Varying a nanobody against a Pseudoalteromonas HPt domain

A phenylalanine projects from a helix of the target, an HPt domain-containing protein from Pseudoalteromonas, and meets two loops of the starting nanobody. All structures and effects on binding described here are computed, and none is measured in a laboratory.

Target sequence: MDISNLDRLQVLNEQVMHELLGDDESEINNFRQQFLQQAKSSLQKIASFYREQQFKQIKDEAHYLKTSAKAIGAERCAYYLQQLEDASLALDKAQCKNHIQSLSNEIKGVFRACSTQK

Starting nanobody: EVQLVESGGGVVQPGGSLRLSCAASGFTSIPEYSYWYRQAAGIERELIARISSSGKLYYVDSVKGRFTISRDNSENTMYLQMNSLRAEDTGLYYCAKFGILPGGTPFAIIWGQGTLVTVSS

The two are predicted to dock like this:
Amino acid sequence: MDISNLDRLQVLNEQVMHELLGDDESEINNFRQQFLQQAKSSLQKIASFYREQQFKQIKDEAHYLKTSAKAIGAERCAYYLQQLEDASLALDKAQCKNHIQSLSNEIKGVFRACSTQK
Amino acid sequence: EVQLVESGGGVVQPGGSLRLSCAASGFTSIPEYSYWYRQAAGIERELIARISSSGKLYYVDSVKGRFTISRDNSENTMYLQMNSLRAEDTGLYYCAKFGILPGGTPFAIIWGQGTLVTVSS
């Protein structure tokens, strides 16, 4: 893991959505809320799959949420979702646990960032 | 599956014109945002034009007045008309779309494979 790359990643890179959607602020907020709803659901599913050692399902759900995380500029979420995807493919239960915990913290960070916006 | 395929790239002299096309298949999202990006050697991919879901247009300053993005919803195709081409316009041109993927979730940006534009000096 390249720590310097992780340190450059933002909790919420607002330029990503402004590049994608321009000044459509209501659309930006709409997609941010959709991400938060999906992230909550995905995290619950991933936790259940982890307890049942269903690594393929962890991988698939992590990949699924990662595409939306990238699109809204949740760079740290996307990073840990990629790490979780890789750990699941490697059947590395200990790393999956670590990445799920980090992902959970980063999702809370995105929620806080969206709550401080208009 | 959702796919975007660019075409129309090629070699052209400075001052010339090209029209790029981007055909979409399997993409059914609303709202739908459409884009052209370009990537010159050694440089990060750059947004050069966008059509918002409501039809608002954006162009990066370096192409403003020379490039025109458009779409034909009946053909599920978008275009980039490039006029007054310059050597610095050389690069790989990618179309992209943003919206909800088939099956209703999640949302994502979808990229084409790229088409090469070379403006000979």

Numbering runs sequentially along each chain, not by an antibody scheme. The binder's CDR3 loop lays Phe98 and Phe107 against that phenylalanine, target Phe31, while CDR1, CDR2 and the framework meet the target stretch from Glu19 to Asp24. Each trial mutates the parent, meaning the best design so far.

In trial 1, with Ile100 to Tyr in CDR3, the binder is predicted to bind more avidly. The isoleucine has no steady contact, whereas tyrosine rests against target Phe31 and Gln34 and hydrogen bonds to the latter. A ring with a polar tip seems to suit this mixed surface, and the variant becomes the parent.

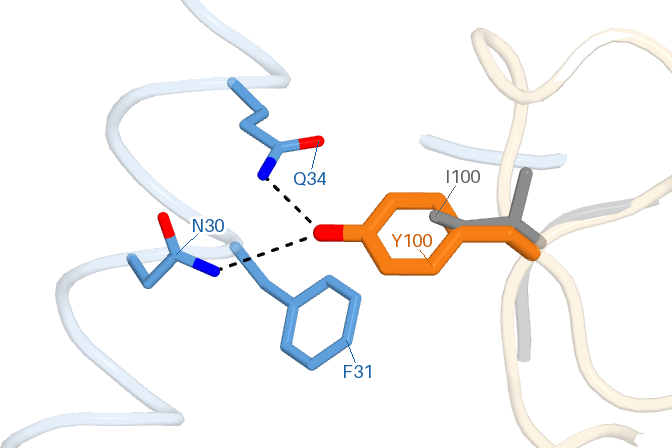
Ile100 to Tyr near target Phe31 and Gln34, with the old side chain gray, the new one orange and target residues blue. Throughout, dashed lines are the polar contacts of just the one model drawn; the description keeps to bonds found in a majority of the models.

For predicted binding, trial 2's Arg50 to Tyr in CDR2 is severely detrimental. Arginine donates a hydrogen bond to the backbone of target Glu19, but tyrosine only grazes target Leu21 and Gly22. The rigid ring probably cannot follow the path of the flexible arginine, which stays.

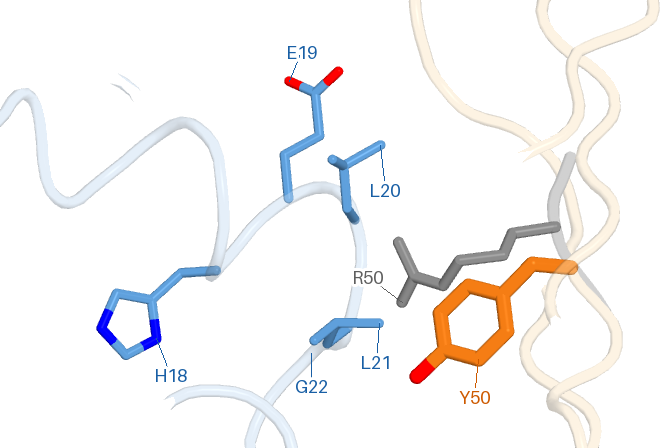
Arg50 to Tyr beside target Glu19, Leu21 and Gly22.

Trial 3, Pro106 to Glu in CDR3, has a roughly neutral computed effect. Either side chain lies against target Tyr64, and the added charge finds no partner. Binder Phe107 gains contact with target Gln34 as binder Tyr100 loses its hydrogen bond there. The parent is unchanged.

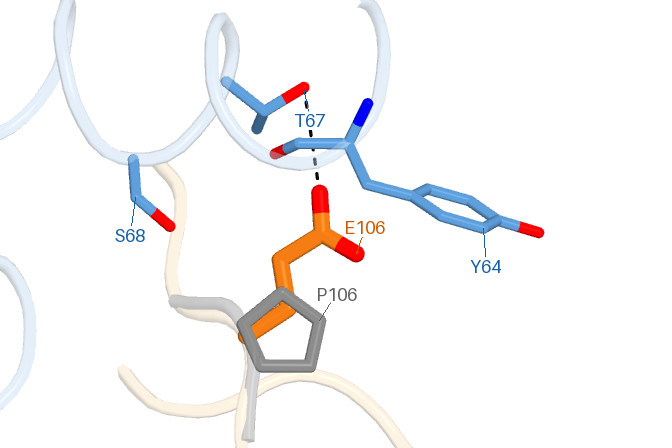
Pro106 to Glu beside target Tyr64, Thr67 and Ser68.

Trial 4 pairs Tyr35 to Leu in CDR1 with Phe107 to Tyr, and is predicted to leave a far poorer binder. In the parent, Tyr35 touches target Leu20 and hydrogen bonds to its backbone, while Phe107 nestles among target Phe31, Ser68, Ala71 and Ile72. The variant cannot be placed reliably on the target, so contacts cannot apportion the loss. Both mutations are dropped.

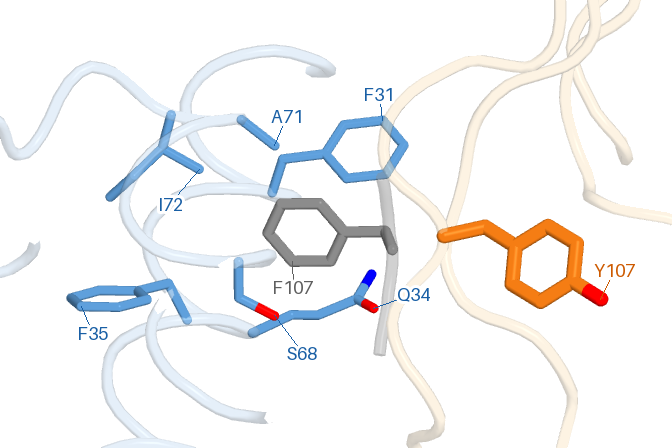
Phe107 to Tyr among target Phe31, Ser68, Ala71 and Ile72.

Relative to the parent, trial 5, with Tyr100 to His and Pro106 to Gly, is expected to bind better. Histidine keeps the contact with target Phe31 and the hydrogen bond to Gln34. The backbones of binder Gly106 and Thr105 now hydrogen bond to target Tyr64, binder Phe107 adds a backbone-to-backbone bond with target Ser68, and binder Ile109 reaches target Leu20. Flexible glycine may let the loop settle closer. Both mutations are carried forward.

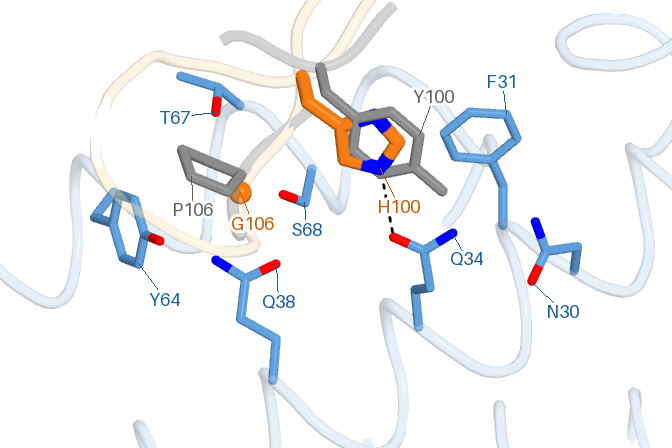
Tyr100 to His and Pro106 to Gly near target Phe31, Gln34, Tyr64 and Ser68.

With His100 back to Tyr in trial 6, the binder is predicted to bind much as before. Tyrosine leans on target Phe31 and Gln34 without the hydrogen bond, and binder Ile109 leaves target Leu20 and Ala71. Since either ring serves, the previous gain probably comes from Gly106. His100 stays.

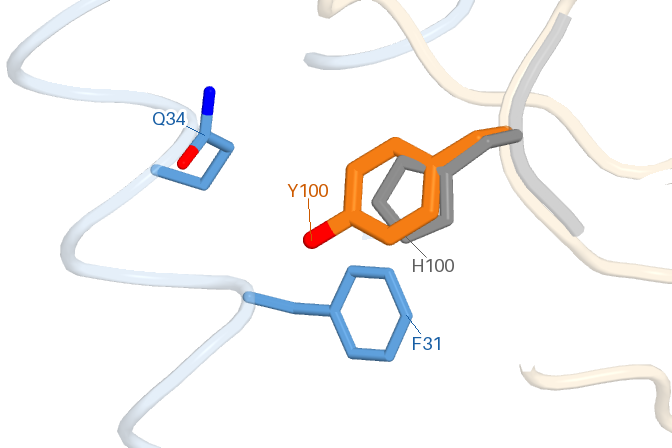
His100 to Tyr beside target Phe31 and Gln34.

As far as modelled binding goes, trial 7's Arg50 to Trp is detrimental. Tryptophan merely brushes target Glu19 and Gly22, and the bond to the Glu19 backbone disappears. Bulk appears to be no substitute for a well-placed hydrogen bond donor, and arginine is retained.

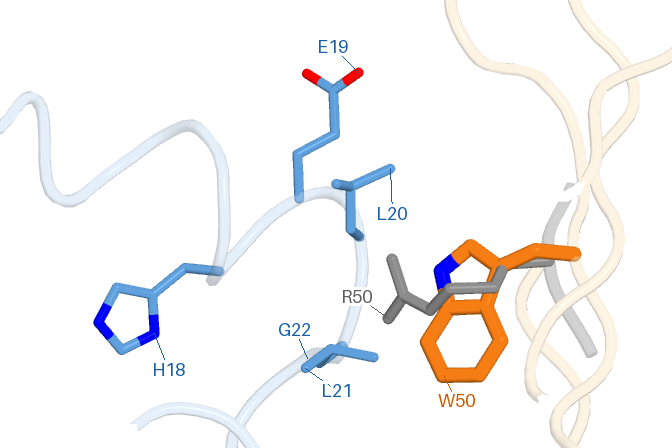
Arg50 to Trp beside target Glu19 and Gly22.

Trial 8, Gly104 to Val with Phe107 to Val in CDR3, has a strongly unfavorable predicted effect and is discarded. Position 104 only skims target Tyr64 either way. The parent's Phe107 contacts target Phe31, Phe35, Ser68, Ala71 and Ile72, but valine's side chain reaches only Phe31, and the loop's backbone bonds to Tyr64 vanish. An underfilled pocket is a plausible cause, though either mutation could contribute.

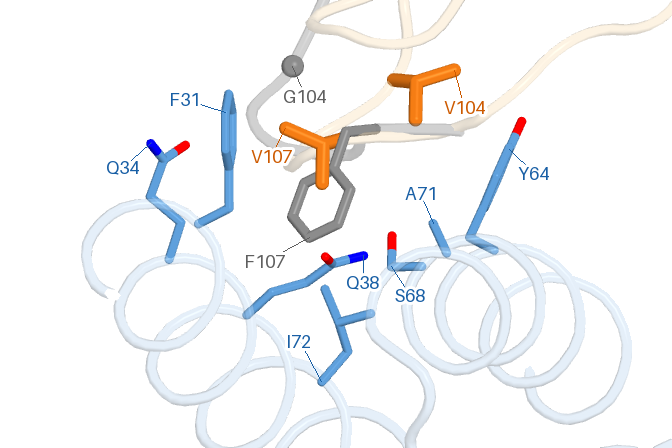
Gly104 to Val and Phe107 to Val near target Phe31, Tyr64 and Ser68.

Trial 9, Phe107 to Ile, is predicted to yield a poorer binder than the parent. Isoleucine retains only the contact with target Phe31 and a backbone bond to target Ser68, while binder Ile109 loses target Leu20 and Ala71. This single mutation suggests that the pocket needs the reach and flat shape of a ring as well as hydrophobicity. Phe107 remains.

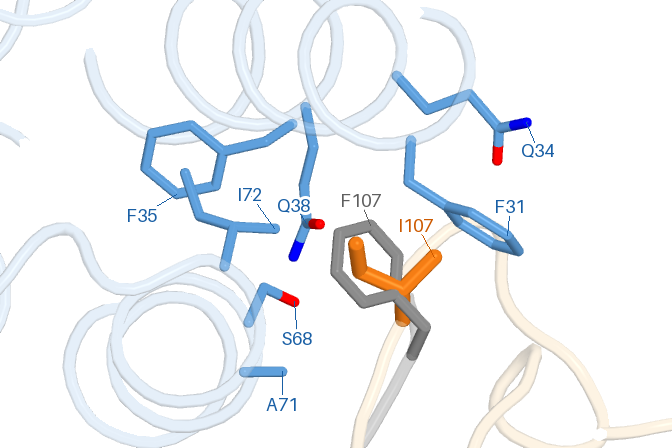
Phe107 to Ile among target Phe31, Phe35, Ala71 and Ile72.

Relative to the parent, trial 10, with Phe98 to Ile and Gly106 to Gln, is expected to bind worse. Phe98 spans target Met17, Leu20, Leu21, Phe31 and Ala71, of which isoleucine keeps just Phe31. Glutamine hydrogen bonds to target Gln38 and Ser68, but glycine's bond to Tyr64 goes, as does the backbone-to-backbone bond between binder Phe107 and Ser68. The new polar contacts apparently fail to offset the combined losses, and neither mutation is kept.

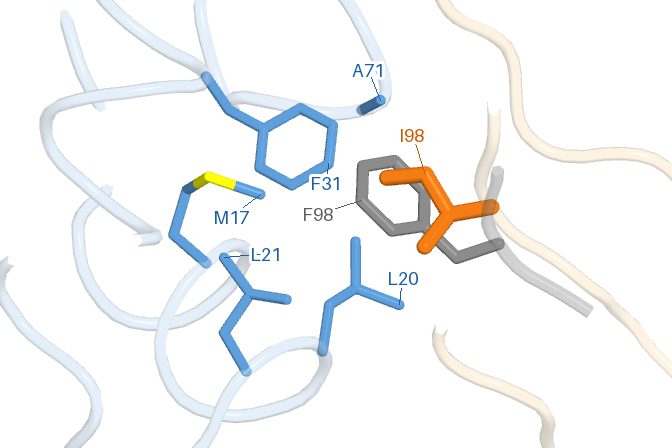
Phe98 to Ile among target Met17, Leu20, Leu21, Phe31 and Ala71.

With Phe107 to Leu in trial 11, the binder is predicted to bind less avidly. Like isoleucine, leucine touches target Phe31 but misses Phe35, Ala71 and Ile72. An added hydrogen bond from binder Thr105 to target Tyr64 seems too little to compensate, so the parent stands.

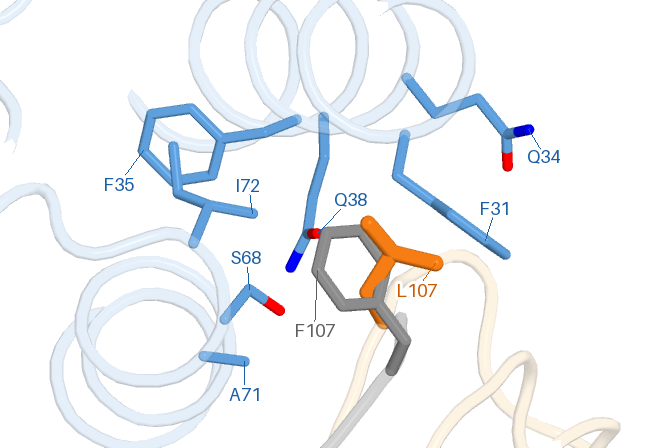
Phe107 to Leu among target Phe31, Phe35, Ala71 and Ile72.

For computed binding, trial 12's combination of Tyr33 to Arg in CDR1 and Arg50 to Phe is highly detrimental. Arg33 preserves tyrosine's contact with target Leu21 and adds a bond to its backbone. Phe50, however, has no steady contact, and target Glu19 loses both its bond from position 50 and its contact with binder Leu47. This echoes the earlier Arg50 replacements, although position 33 may share the blame. The pair is rejected.

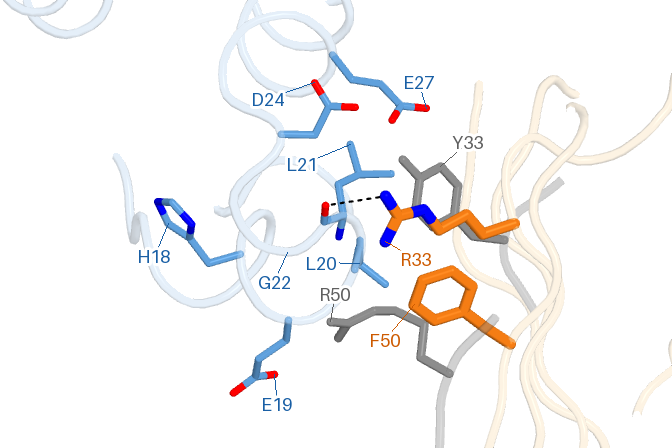
Tyr33 to Arg and Arg50 to Phe near target Glu19, Leu21 and Asp24.

Trial 13, Tyr33 to Val, has a very unfavorable modelled effect. Tyrosine sits against target Leu21, whereas the short valine scarcely reaches Leu20, Leu21 or Glu27. Binder Ser53 gains a hydrogen bond to target Glu27, but target Glu19 loses its bond from framework Tyr37 and its contact with framework Leu47. Tyr33 may help seat this whole side of the binder, and it stays.

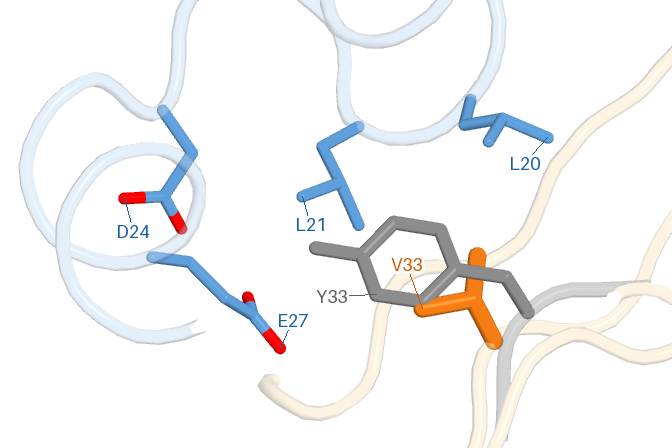
Tyr33 to Val beside target Leu20, Leu21 and Glu27.

Trial 14 joins His100 to Tyr with Phe107 to Thr, and is predicted to give a much poorer binder. Tyrosine again lies on target Phe31 and Gln34, while small, polar threonine gives up target Phe35, Ala71 and Ile72. Because His100 to Tyr alone is about neutral in this parent, threonine is the likely cause. Neither is adopted.

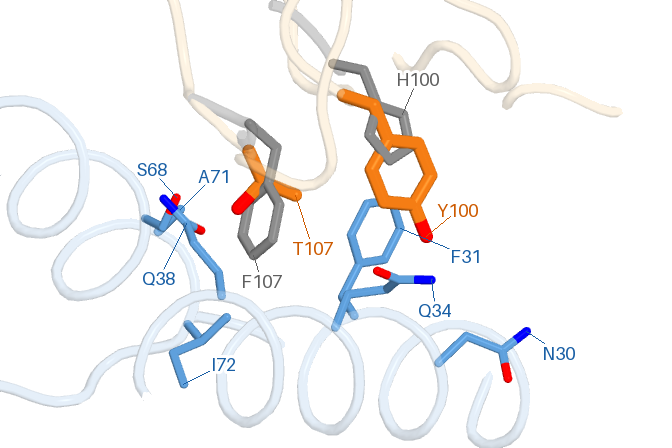
His100 to Tyr and Phe107 to Thr near target Phe31, Gln34 and Ile72.

Relative to the parent, trial 15, with Ile109 to Val in CDR3, is expected to bind better. Valine, one carbon smaller, keeps target Leu20 but loses Ala71, and binder Phe98 loses its contact with Leu20. These contacts do not explain the gain. The variant becomes the parent.

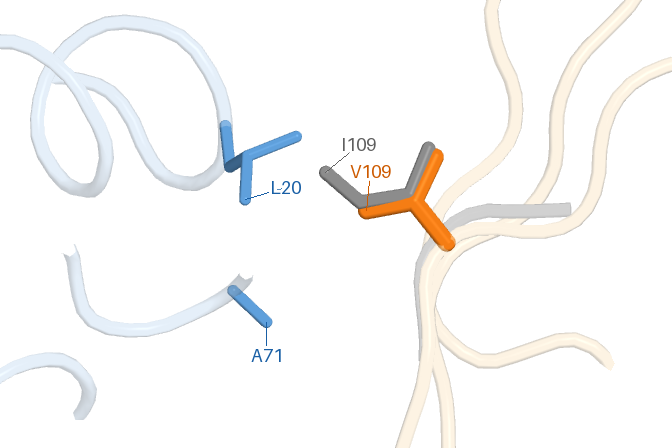
Ile109 to Val beside target Leu20 and Ala71.

With Gly104 to Pro in trial 16, the binder is predicted to bind less avidly. Neither residue does more than graze target Tyr64, yet that tyrosine loses its contact with binder Leu101 and its bond to the Gly106 backbone. Proline's constrained backbone may reshape the loop, and glycine is kept.

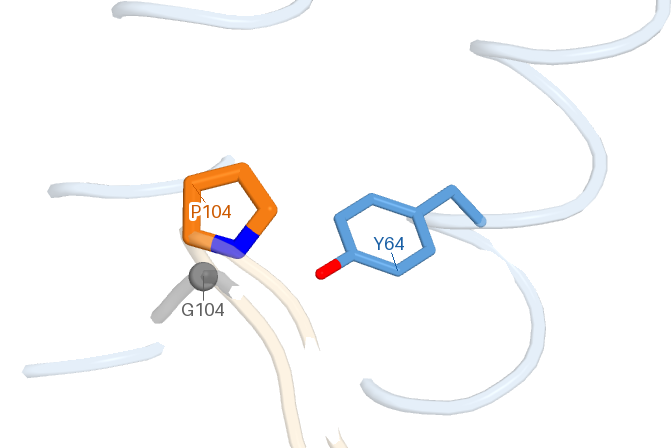
Gly104 to Pro beside target Tyr64.

The best design overall is that of trial 15. It differs from the start by Ile100 to His, Pro106 to Gly and Ile109 to Val, and is predicted to bind far better, with a confidently modelled interface.

Final nanobody: EVQLVESGGGVVQPGGSLRLSCAASGFTSIPEYSYWYRQAAGIERELIARISSSGKLYYVDSVKGRFTISRDNSENTMYLQMNSLRAEDTGLYYCAKFGHLPGGTGFAVIWGQGTLVTVSS

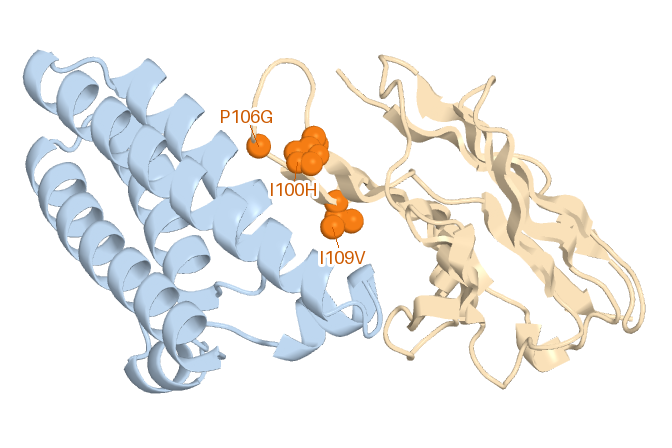
The final complex, with the target pale blue, the binder pale orange and side chains that differ from the start as orange spheres.

Against this target, the predictions favor aromatic side chains around target Phe31. Binder position 107 does best with phenylalanine, position 100 accepts histidine or tyrosine, and Phe98 covers a broad hydrophobic patch, though it is never mutated alone. Near target Tyr64 they favor glycine at binder positions 104 and 106, apparently so that the loop backbone can make hydrogen bonds. Beside target Leu20, valine is preferred to isoleucine at 109.

Along target Glu19 to Asp23, the predictions favor binder Tyr33 against Leu21 and binder Arg50 bonded to the Glu19 backbone, with the binder's Tyr35, Tyr37 and Lys56 supplying further polar contacts. They argue against aromatic rings at 50, valine at 33, proline at 104, and smaller aliphatic or polar side chains at 107.